Q: What is the starting design, and how does it sit on its target?

A: It is a nanobody against an antibiotic biosynthesis monooxygenase from a Phycisphaerales bacterium. Every structure here is a model, and every verdict on binding is a prediction drawn from it, not a measurement.

Target: MPAAFDFMAPSVSLHLRIRLAPGRRDDFFAFLREAIPFYESPGGIRIELLANSADDHRFIEVVHYATERAYELDQKRVSDDPTMKQFLARWRSFLAEPPIVETYRRHTT

Starting nanobody: QVQLQESGGGLVQAGGSLRLSCAASGNTSSTDRMGWYRQAPGKEREFVAAISIRGGTDYADSVKGRFTISRDNAKNTVYLQMNSLKPEDTAVYYCASGLLFYWGQGTQVTVSS

In silico complex, binder last:
């Protein structure tokens, strides 16, 4: 049981369900290649991009946090860090509509 | 879509107190973290305070010790208790959630000297 891997059993997962504006796919991918290293730089954060299998402009960006504290500190960056604010403003510019933002926590059955 | 509605703004003398409320309705899946921002005329919108669903709080330095954010998760409502108000606290106060993609219409706070 690989309980020690940060991202096999994250404490918190943020789902950003999005639809890209027409013609913006390549620019969005280039943006993410630039942004993800910054997003992940504090540690305890890993980002995946899931593509909708039927609609090539729909994605879920999944942000995995190894711990609750990593999630809280990243949320603080959203509020306080000018560089994060610039990245989020650019991220928003690619979207055809407001994202659906959902937070999930590990649940046992 | 989440809908955010602020209330509790008004005119108050310096040194006074106000309590703002922000009620979330509709699709509340985006309300894990909710916060308050403010914008004075001719200035950029600035962070005031935020609270996570598990109770973690953050404050701008300019309001620490004077403002307290709290939430009632059963009501999907966030509160901002503003004490020792100063004229520089005069602004439209906005509630936000969903990584700042969802905003209320704002409530005016005016602090007279």
């Amino acid at each position: 049981m690989p309980a020690a891997f940060d991202f096999m059993a994250p404490s918190v997962s943020l789902h950003l369900r999005i639809r890209l504006a027409p013609g913006r796919r390549d620019d969005f991918f280039a943006f993410l290649r630039e942004a993800i290293p910054f997003y992940e730089s504090p540690g305890g954060i890993r980002i995946e991009l899931l593509a909708n299998s039927a609609d090539d402009h729909r994605f879920i960006e999944v942000v995995h946090y190894a711990t609750e504290r990593a999630y809280e500190l990243d949320q603080k960056r959203v509020s306080d860090d000018p560089t994060m604010k610039q990245f989020l403003a650019r991220w928003r510019s690619f979207l055809a509509e407001p994202p659906i933002v959902e937070t999930y926590r590990r649940h046992t059955t | 879509q989440v809908q955010l509605q602020e209330s509790g703004g008004g005119l108050v003398q310096a040194g006074g107190s106000l309590r703002l409320s922000c009620a979330a309705s509709g699709n509340t899946s985006s309300t894990d973290r909710m916060g308050w921002y403010r914008q004075a005329p001719g200035k950029e919108r600035e962070f005031v305070a935020a609270i996570s669903i598990r109770g973690g709080t953050d404050y701008a330095d300019s309001v620490k010790g004077r403002f307290t954010i709290s939430r009632d998760n059963a009501k999907n409502t966030v509160y901002l208790q503003m004490n020792s108000l100063k004229p520089e606290d005069t602004a439209v106060y906005y509630c936000a959630s969903g990584l700042l993609f969802y905003w209320g219409q704002g409530t005016q706070v005016t602090v007279s000297s």

Numbering runs sequentially along each chain, without an antibody scheme. CDR1 lies against the target strand carrying Val101 to Arg105 and reaches a helix bearing Tyr71, Gln75 and Ser79. CDR2 meets target Lys76 and Arg105, while CDR3 rests on a largely hydrophobic patch including target Leu16, Val78, Trp91 and Pro99. All mutations are in the nanobody, and the contact partners named belong to the target.

Q: Trial 1 is Arg33→Tyr + Asp58→Asn. What do the original residues do?

A: Arg33 in CDR1 packs against Gln75 and hydrogen-bonds to Ser79; Asp58 in CDR2 forms a salt bridge with Lys76. The calculation strongly disfavors the pair. Tyr33 keeps the packing but loses the hydrogen bond, and neutral Asn58 hydrogen-bonds to Lys76 without the charge pairing. Either loss could matter.

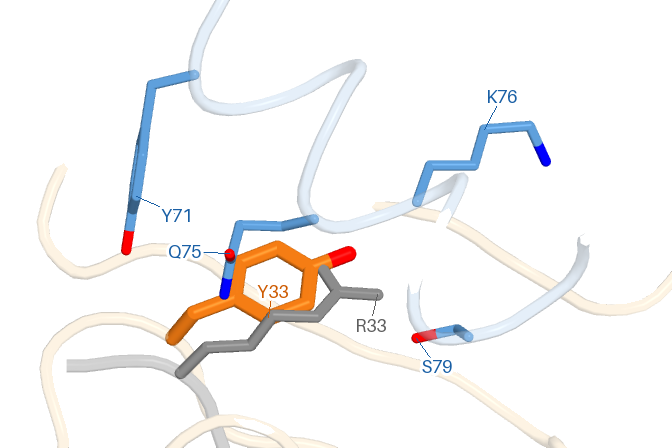
Arg33→Tyr near target Tyr71, Gln75, Lys76 and Ser79, with the old side chain gray, the new one orange and target residues blue. In every panel, a dashed line is a polar contact in that particular model; the text counts only contacts that most of the models share.

Q: How does trial 2, Ser29→Lys + Leu99→Met, fare?

A: Ser29 in CDR1 hydrogen-bonds to Glu102, and Leu99 in CDR3 packs against Leu16, Val78 and Val101. The modelled interface deteriorates. Lys29 forms no salt bridge with Glu102 and only grazes Thr103 and Tyr104. Met99 shifts toward Leu14, Tyr71, Asp74 and Gln75, a more polar setting that may suit it poorly.

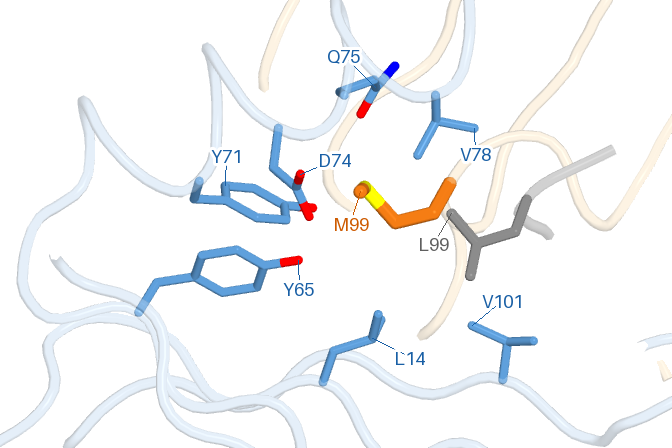
Leu99→Met among target Leu14, Tyr71, Asp74, Gln75, Val78 and Val101.

Q: And trial 3, Ser29→Gln + Leu100→Gly?

A: Ser29 bonds to Glu102, while Leu100 in CDR3 touches Val78 and bonds through its backbone to Arg92. This variant underperforms in silico. Gln29 touches Glu102 without the hydrogen bond, Gly100 has no stable contact, and the nanobody's Leu99 leaves Leu16 and Val101. Removing a side chain may loosen the loop.

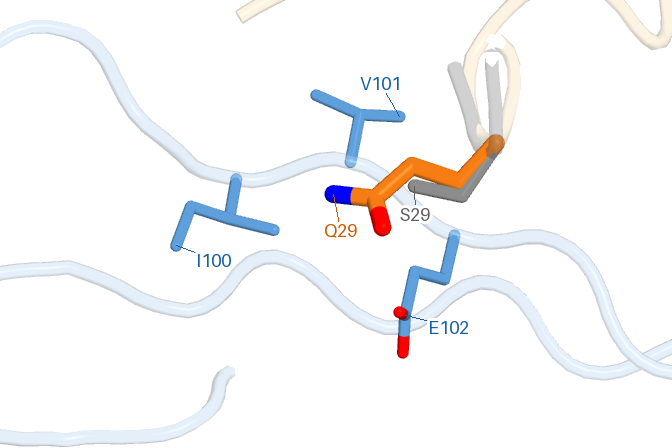
Ser29→Gln beside target Ile100, Val101 and Glu102.

Q: What about Ser29→Leu + Leu100→Val in trial 4?

A: These replace the same partners of Glu102 and Val78. Binding is predicted to be much weaker. No reliable pose emerges, so explanations are tentative: leucine cannot supply serine's hydrogen bond, and valine has a shorter reach than leucine.

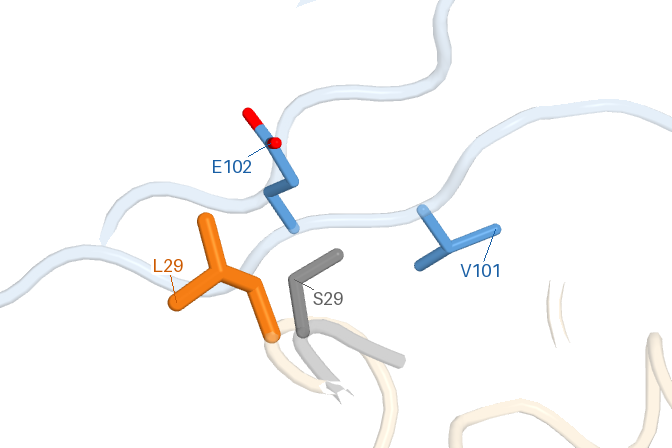
Ser29→Leu beside target Val101 and Glu102.

Q: Trial 5 is Gly98→Arg + Phe101→Tyr. Where do these sit?

A: Both are in CDR3, where Gly98 grazes Val101 and Phe101 lies against Trp91, Arg92 and Pro99. The pair is heavily disfavored, and the model cannot place it with confidence. A long, charged arginine may not fit where glycine sat, though neither mutation is tested alone.

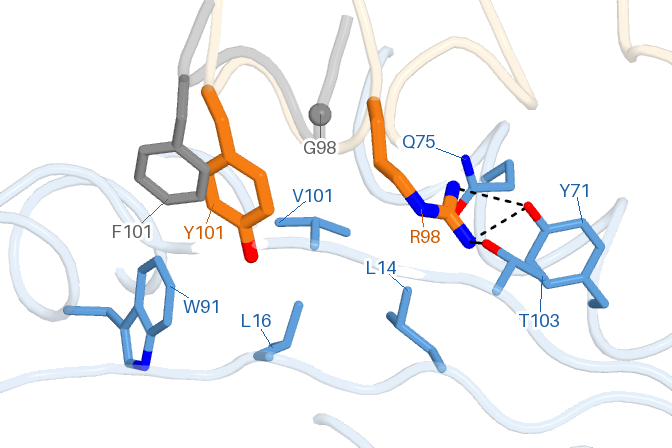
Gly98→Arg + Phe101→Tyr with target Leu14, Leu16, Trp91 and Val101.

Q: What happens with Leu100→Val + Tyr102→Val in trial 6?

A: Leu100 contacts Val78 and Arg92; Tyr102, also in CDR3, hydrogen-bonds to the Pro99 backbone. The modelled interface deteriorates sharply, leaving no trustworthy pose. The smaller, β-branched valines may cover too little surface or reshape the loop.

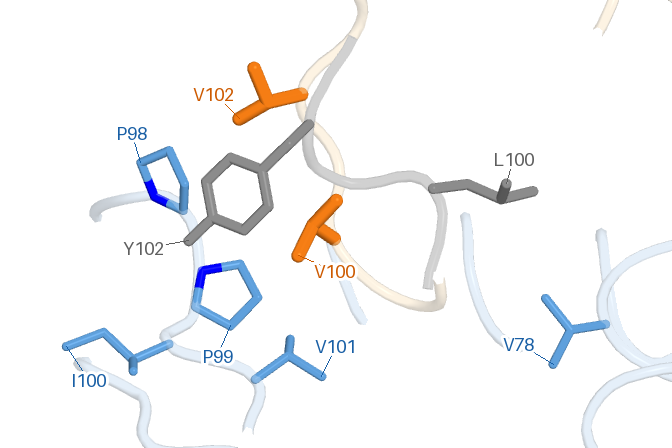
Leu100→Val + Tyr102→Val overlaid on the earlier pose, with target Val78, Pro98 and Pro99.

Q: Trial 7 brings Asp32→Asn + Arg54→Phe. What is being replaced?

A: Asp32 in CDR1 hydrogen-bonds to Tyr71, touches Thr103 and forms a salt bridge with Arg105. Arg54 in CDR2 lies against that same Arg105, positive beside positive. The variant is predicted to bind more tightly and becomes the running best. Phe54 packs against Val12, Glu68, Tyr71, Thr103 and Arg105, while Asn32 hydrogen-bonds to Thr103 and the Val101 backbone. The nanobody's Ser52 also gains a bond to Glu72. Relieved repulsion and broad ring packing plausibly outweigh the lost salt bridge, but the credit belongs to the pair.

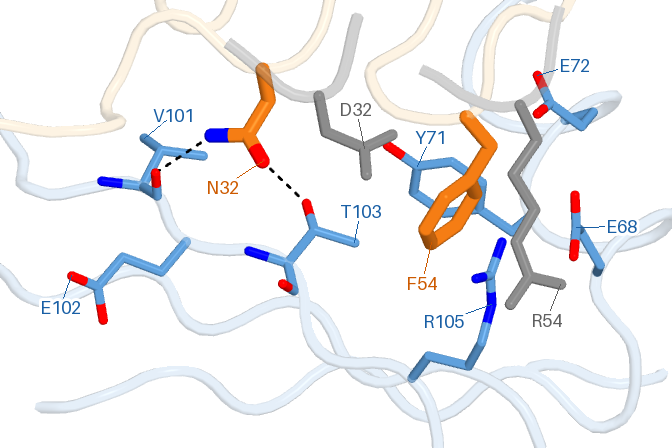
Asp32→Asn + Arg54→Phe with target Glu68, Tyr71, Val101, Thr103 and Arg105.

Q: From that design, how does trial 8, Ser30→Val + Phe54→Glu, do?

A: Ser30 in CDR1 bonds to the Val101 backbone, and Phe54 occupies the patch around Tyr71. The result badly underperforms in silico, with no dependable pose. Valine lacks a hydroxyl, and glutamate might attract Arg105 but gives up the ring and could repel Glu68.

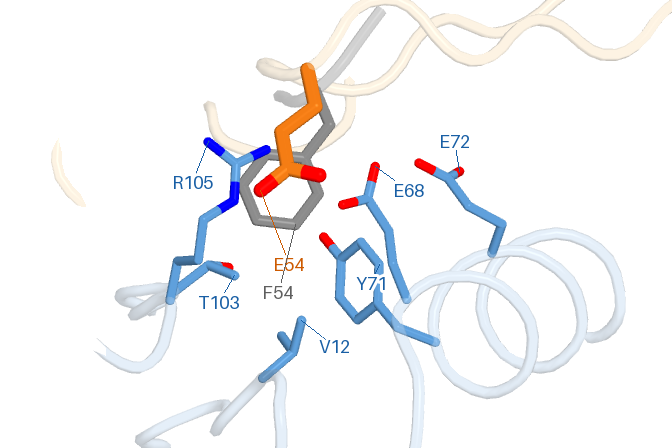
Phe54→Glu overlaid on the earlier pose, with target Glu68, Tyr71 and Arg105.

Q: And Phe101→Tyr + Tyr102→Phe in trial 9?

A: In the running best, Phe101 packs against Arg92, Leu95, Pro98 and Pro99; Tyr102 touches Pro98 and bonds to the Pro99 backbone. The modelled interface improves, so both mutations join those of trial 7 in the running best. The rings keep their packing partners, the Pro99 bond disappears, and the nanobody's Leu99 gains Leu88. These contacts do not clearly explain the gain. Tyr101 is tolerated here, which casts suspicion on Arg98 in trial 5, although the backgrounds differ.

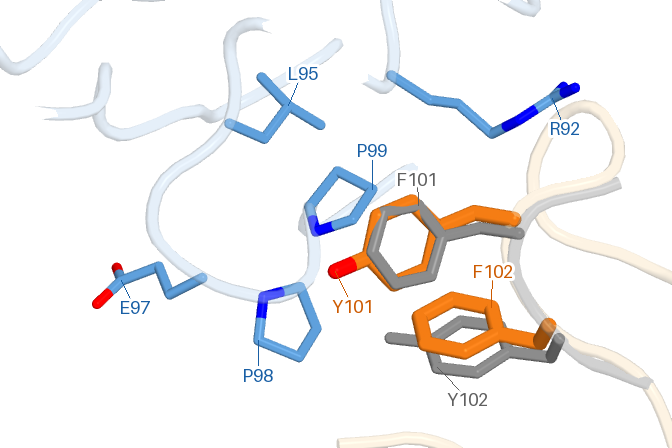
Phe101→Tyr + Tyr102→Phe with target Arg92, Leu95, Pro98 and Pro99.

Q: What comes of trial 10, Thr31→Ile + Phe54→Ile?

A: Thr31 in CDR1 has no lasting target contact, whereas Phe54 spans Val12, Tyr71 and their neighbors. Predicted binding is far weaker, and the pose is uncertain. Hydrophobicity alone may not replace a flat ring, though Ile31 could also disturb its loop.

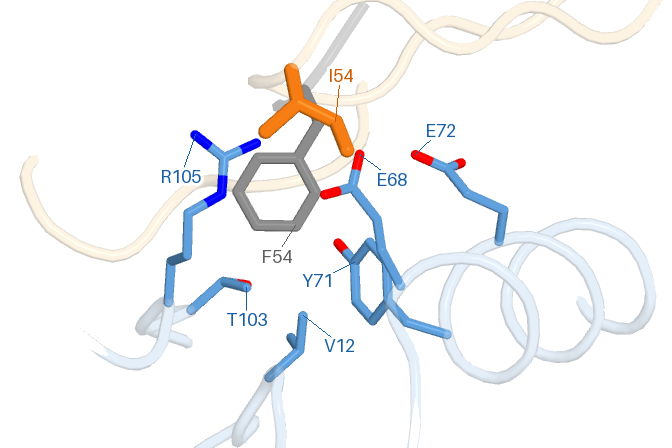
Phe54→Ile overlaid on the earlier pose, with target Val12, Tyr71 and Thr103.

Q: Trial 11 is Leu99→Phe + Tyr101→Lys. What do those positions touch?

A: Leu99 now packs against Leu16, Leu88 and Trp91, with a backbone bond to Arg92. Tyr101 covers Arg92, Leu95, Pro98 and Pro99. The calculation strongly disfavors this variant and finds no convincing pose. Phenylalanine may crowd the hydrophobic patch, and lysine would bring positive charge near Arg92.

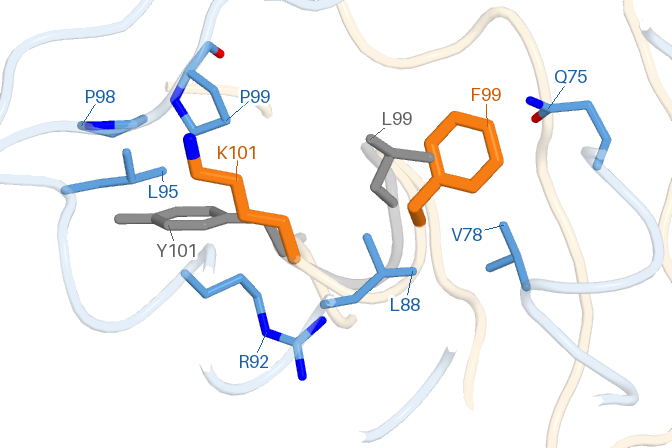
Leu99→Phe + Tyr101→Lys overlaid on the earlier pose, with target Leu88, Arg92 and Pro99.

Q: How about trial 12, Asn32→Ala + Asp58→Asn?

A: Asn32 hydrogen-bonds to Thr103, and Asp58 pairs with Lys76 while lying near the like-charged Asp80. The variant falls far below the running best in silico and has no reliable pose. Losing the hydrogen bond and salt bridge probably costs more than any relief near Asp80 returns.

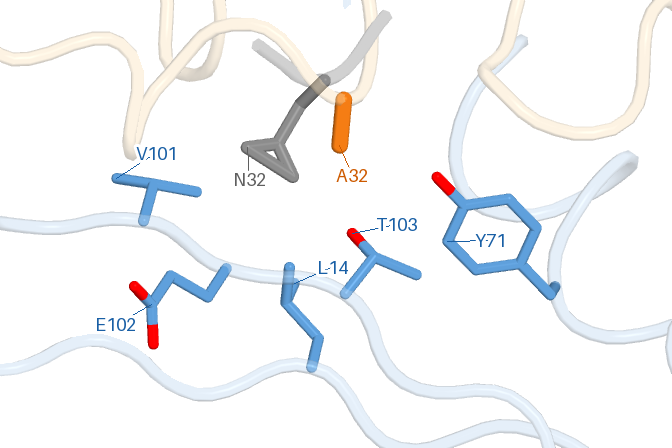
Asn32→Ala overlaid on the earlier pose, with target Tyr71, Val101 and Thr103.

Q: What does Arg33→Thr + Phe102→Leu do in trial 13?

A: Arg33 bonds to Ser79 and the Gln75 backbone, while Phe102 rests on Pro98. The modelled interface deteriorates greatly, and its geometry is unresolved. Threonine is probably too short for arginine's bonds, and leucine offers proline no aromatic face.

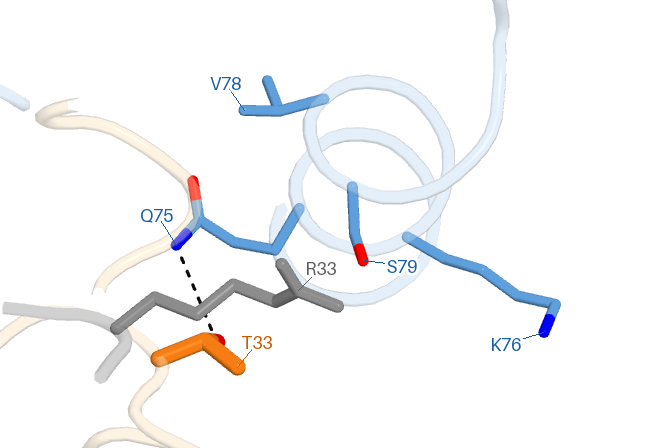
Arg33→Thr beside target Gln75, Lys76, Val78 and Ser79.

Q: And trial 14, Ser52→Lys + Leu99→Ile?

A: Ser52 in CDR2 bonds to Glu72, and Leu99 sits against Leu16, Leu88 and Trp91. Much weaker binding is predicted, without a credible pose. Lysine complements Glu72 in charge but may be too long, and isoleucine's different branching may fit poorly.

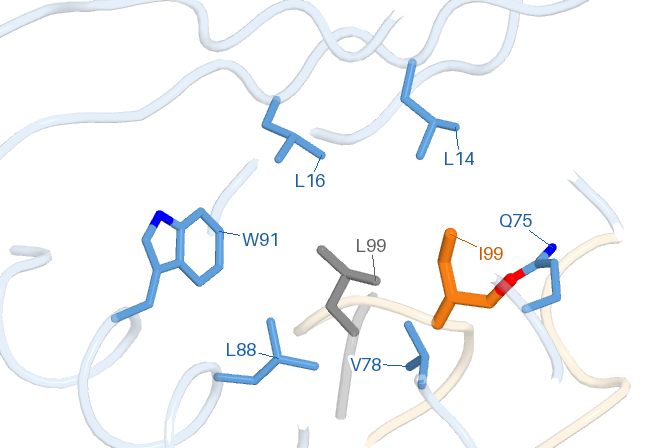
Leu99→Ile among target Leu16, Val78, Leu88 and Trp91.

Q: Where does trial 15, Ser52→Leu + Phe102→Gly, land?

A: Ser52 supplies the bond to Glu72, and Phe102 covers Pro98. This pair is strongly disfavored by the calculation, with no settled placement. Leucine cannot make that bond and glycine removes the ring, so either could be responsible.

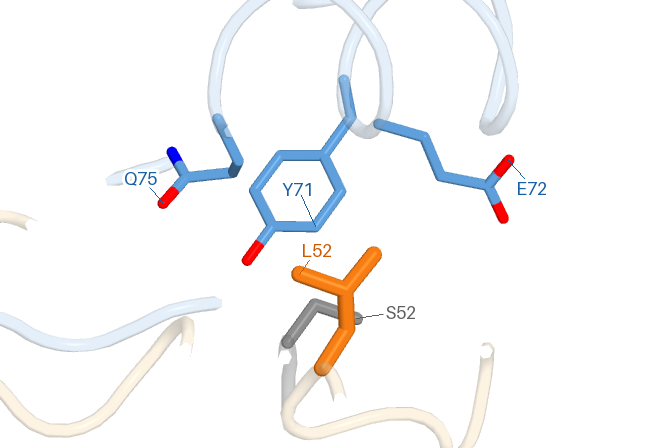
Ser52→Leu beside target Tyr71, Glu72 and Gln75.

Q: What about Phe54→Ala + Asp58→Ile in trial 16?

A: Phe54 packs around Tyr71 and Arg105, and Asp58 pairs with Lys76. The variant underperforms by a wide margin in silico and yields no dependable pose. CDR2 presumably loses both its broad packing and its salt bridge.

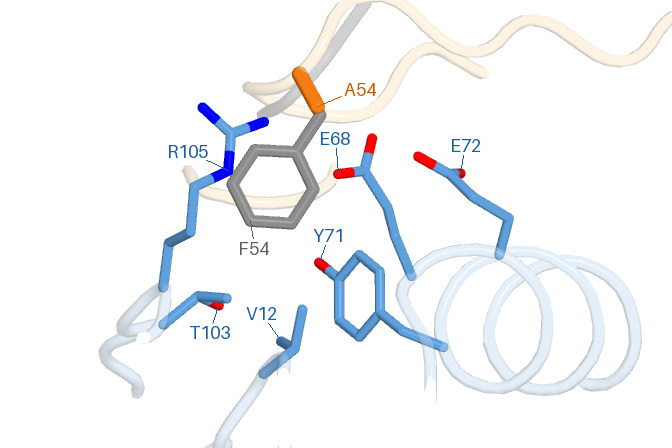
Phe54→Ala overlaid on the earlier pose, with target Val12, Tyr71 and Arg105.

Q: How does trial 17, Gly98→Ile + Leu99→Met, compare?

A: Gly98 only brushes Val101, while Leu99 contacts Leu16, Leu88 and Trp91. The variant is predicted to bind more weakly. Ile98 merely skims Val78 and Ser79. Met99 keeps the backbone bond to Arg92 but trades leucine's packing partners for Val101, and the nanobody's Ser29 loses Glu102. Poorer hydrophobic packing is a plausible cause.

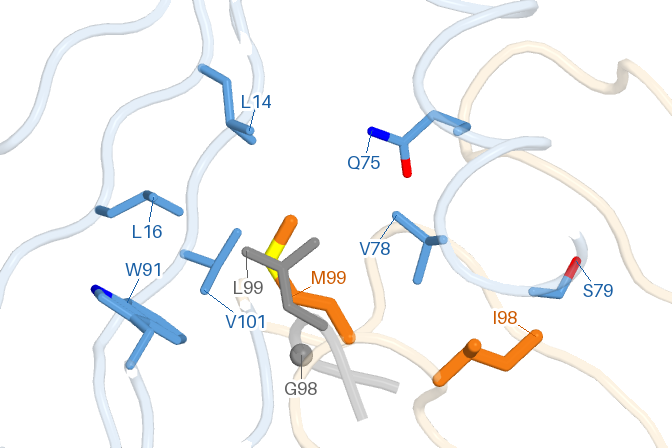
Gly98→Ile + Leu99→Met with target Leu16, Val78, Ser79, Trp91 and Val101.

Q: Which design is best overall?

A: The trial 9 design, carrying Asp32→Asn + Arg54→Phe + Phe101→Tyr + Tyr102→Phe. It outperforms the starting nanobody in silico, with moderate confidence in its modelled interface.

Final nanobody: QVQLQESGGGLVQAGGSLRLSCAASGNTSSTNRMGWYRQAPGKEREFVAAISIFGGTDYADSVKGRFTISRDNAKNTVYLQMNSLKPEDTAVYYCASGLLYFWGQGTQVTVSS

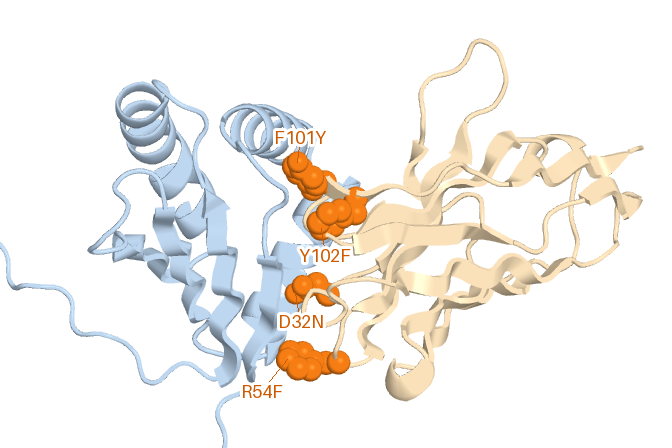
The final complex, with the target pale blue, the nanobody pale orange and side chains that differ from the start as orange spheres.

Q: What does this target want from a binder?

A: Mutations come in pairs, so individual preferences are inferences. The predictions favor aromatic rings at nanobody position 54, against target Tyr71 and Arg105, and at 101 and 102, over the target's Pro98 and Pro99 loop. They favor leucine at 99, facing target Leu16, Leu88 and Trp91, and at 100, facing target Val78, with glycine kept at 98.

Around that packing, they favor small polar nanobody residues: Ser29 for target Glu102, Ser30 for the target Val101 backbone, Asn32 for target Thr103 and Ser52 for target Glu72. The nanobody's Arg33 provides the reach to target Gln75 and Ser79, and its Asp58 the charge for target Lys76.

The predictions argue against enlarging those serines, removing the rings, replacing either leucine, neutralizing position 58 or placing positive charge beside target Arg92 or Arg105.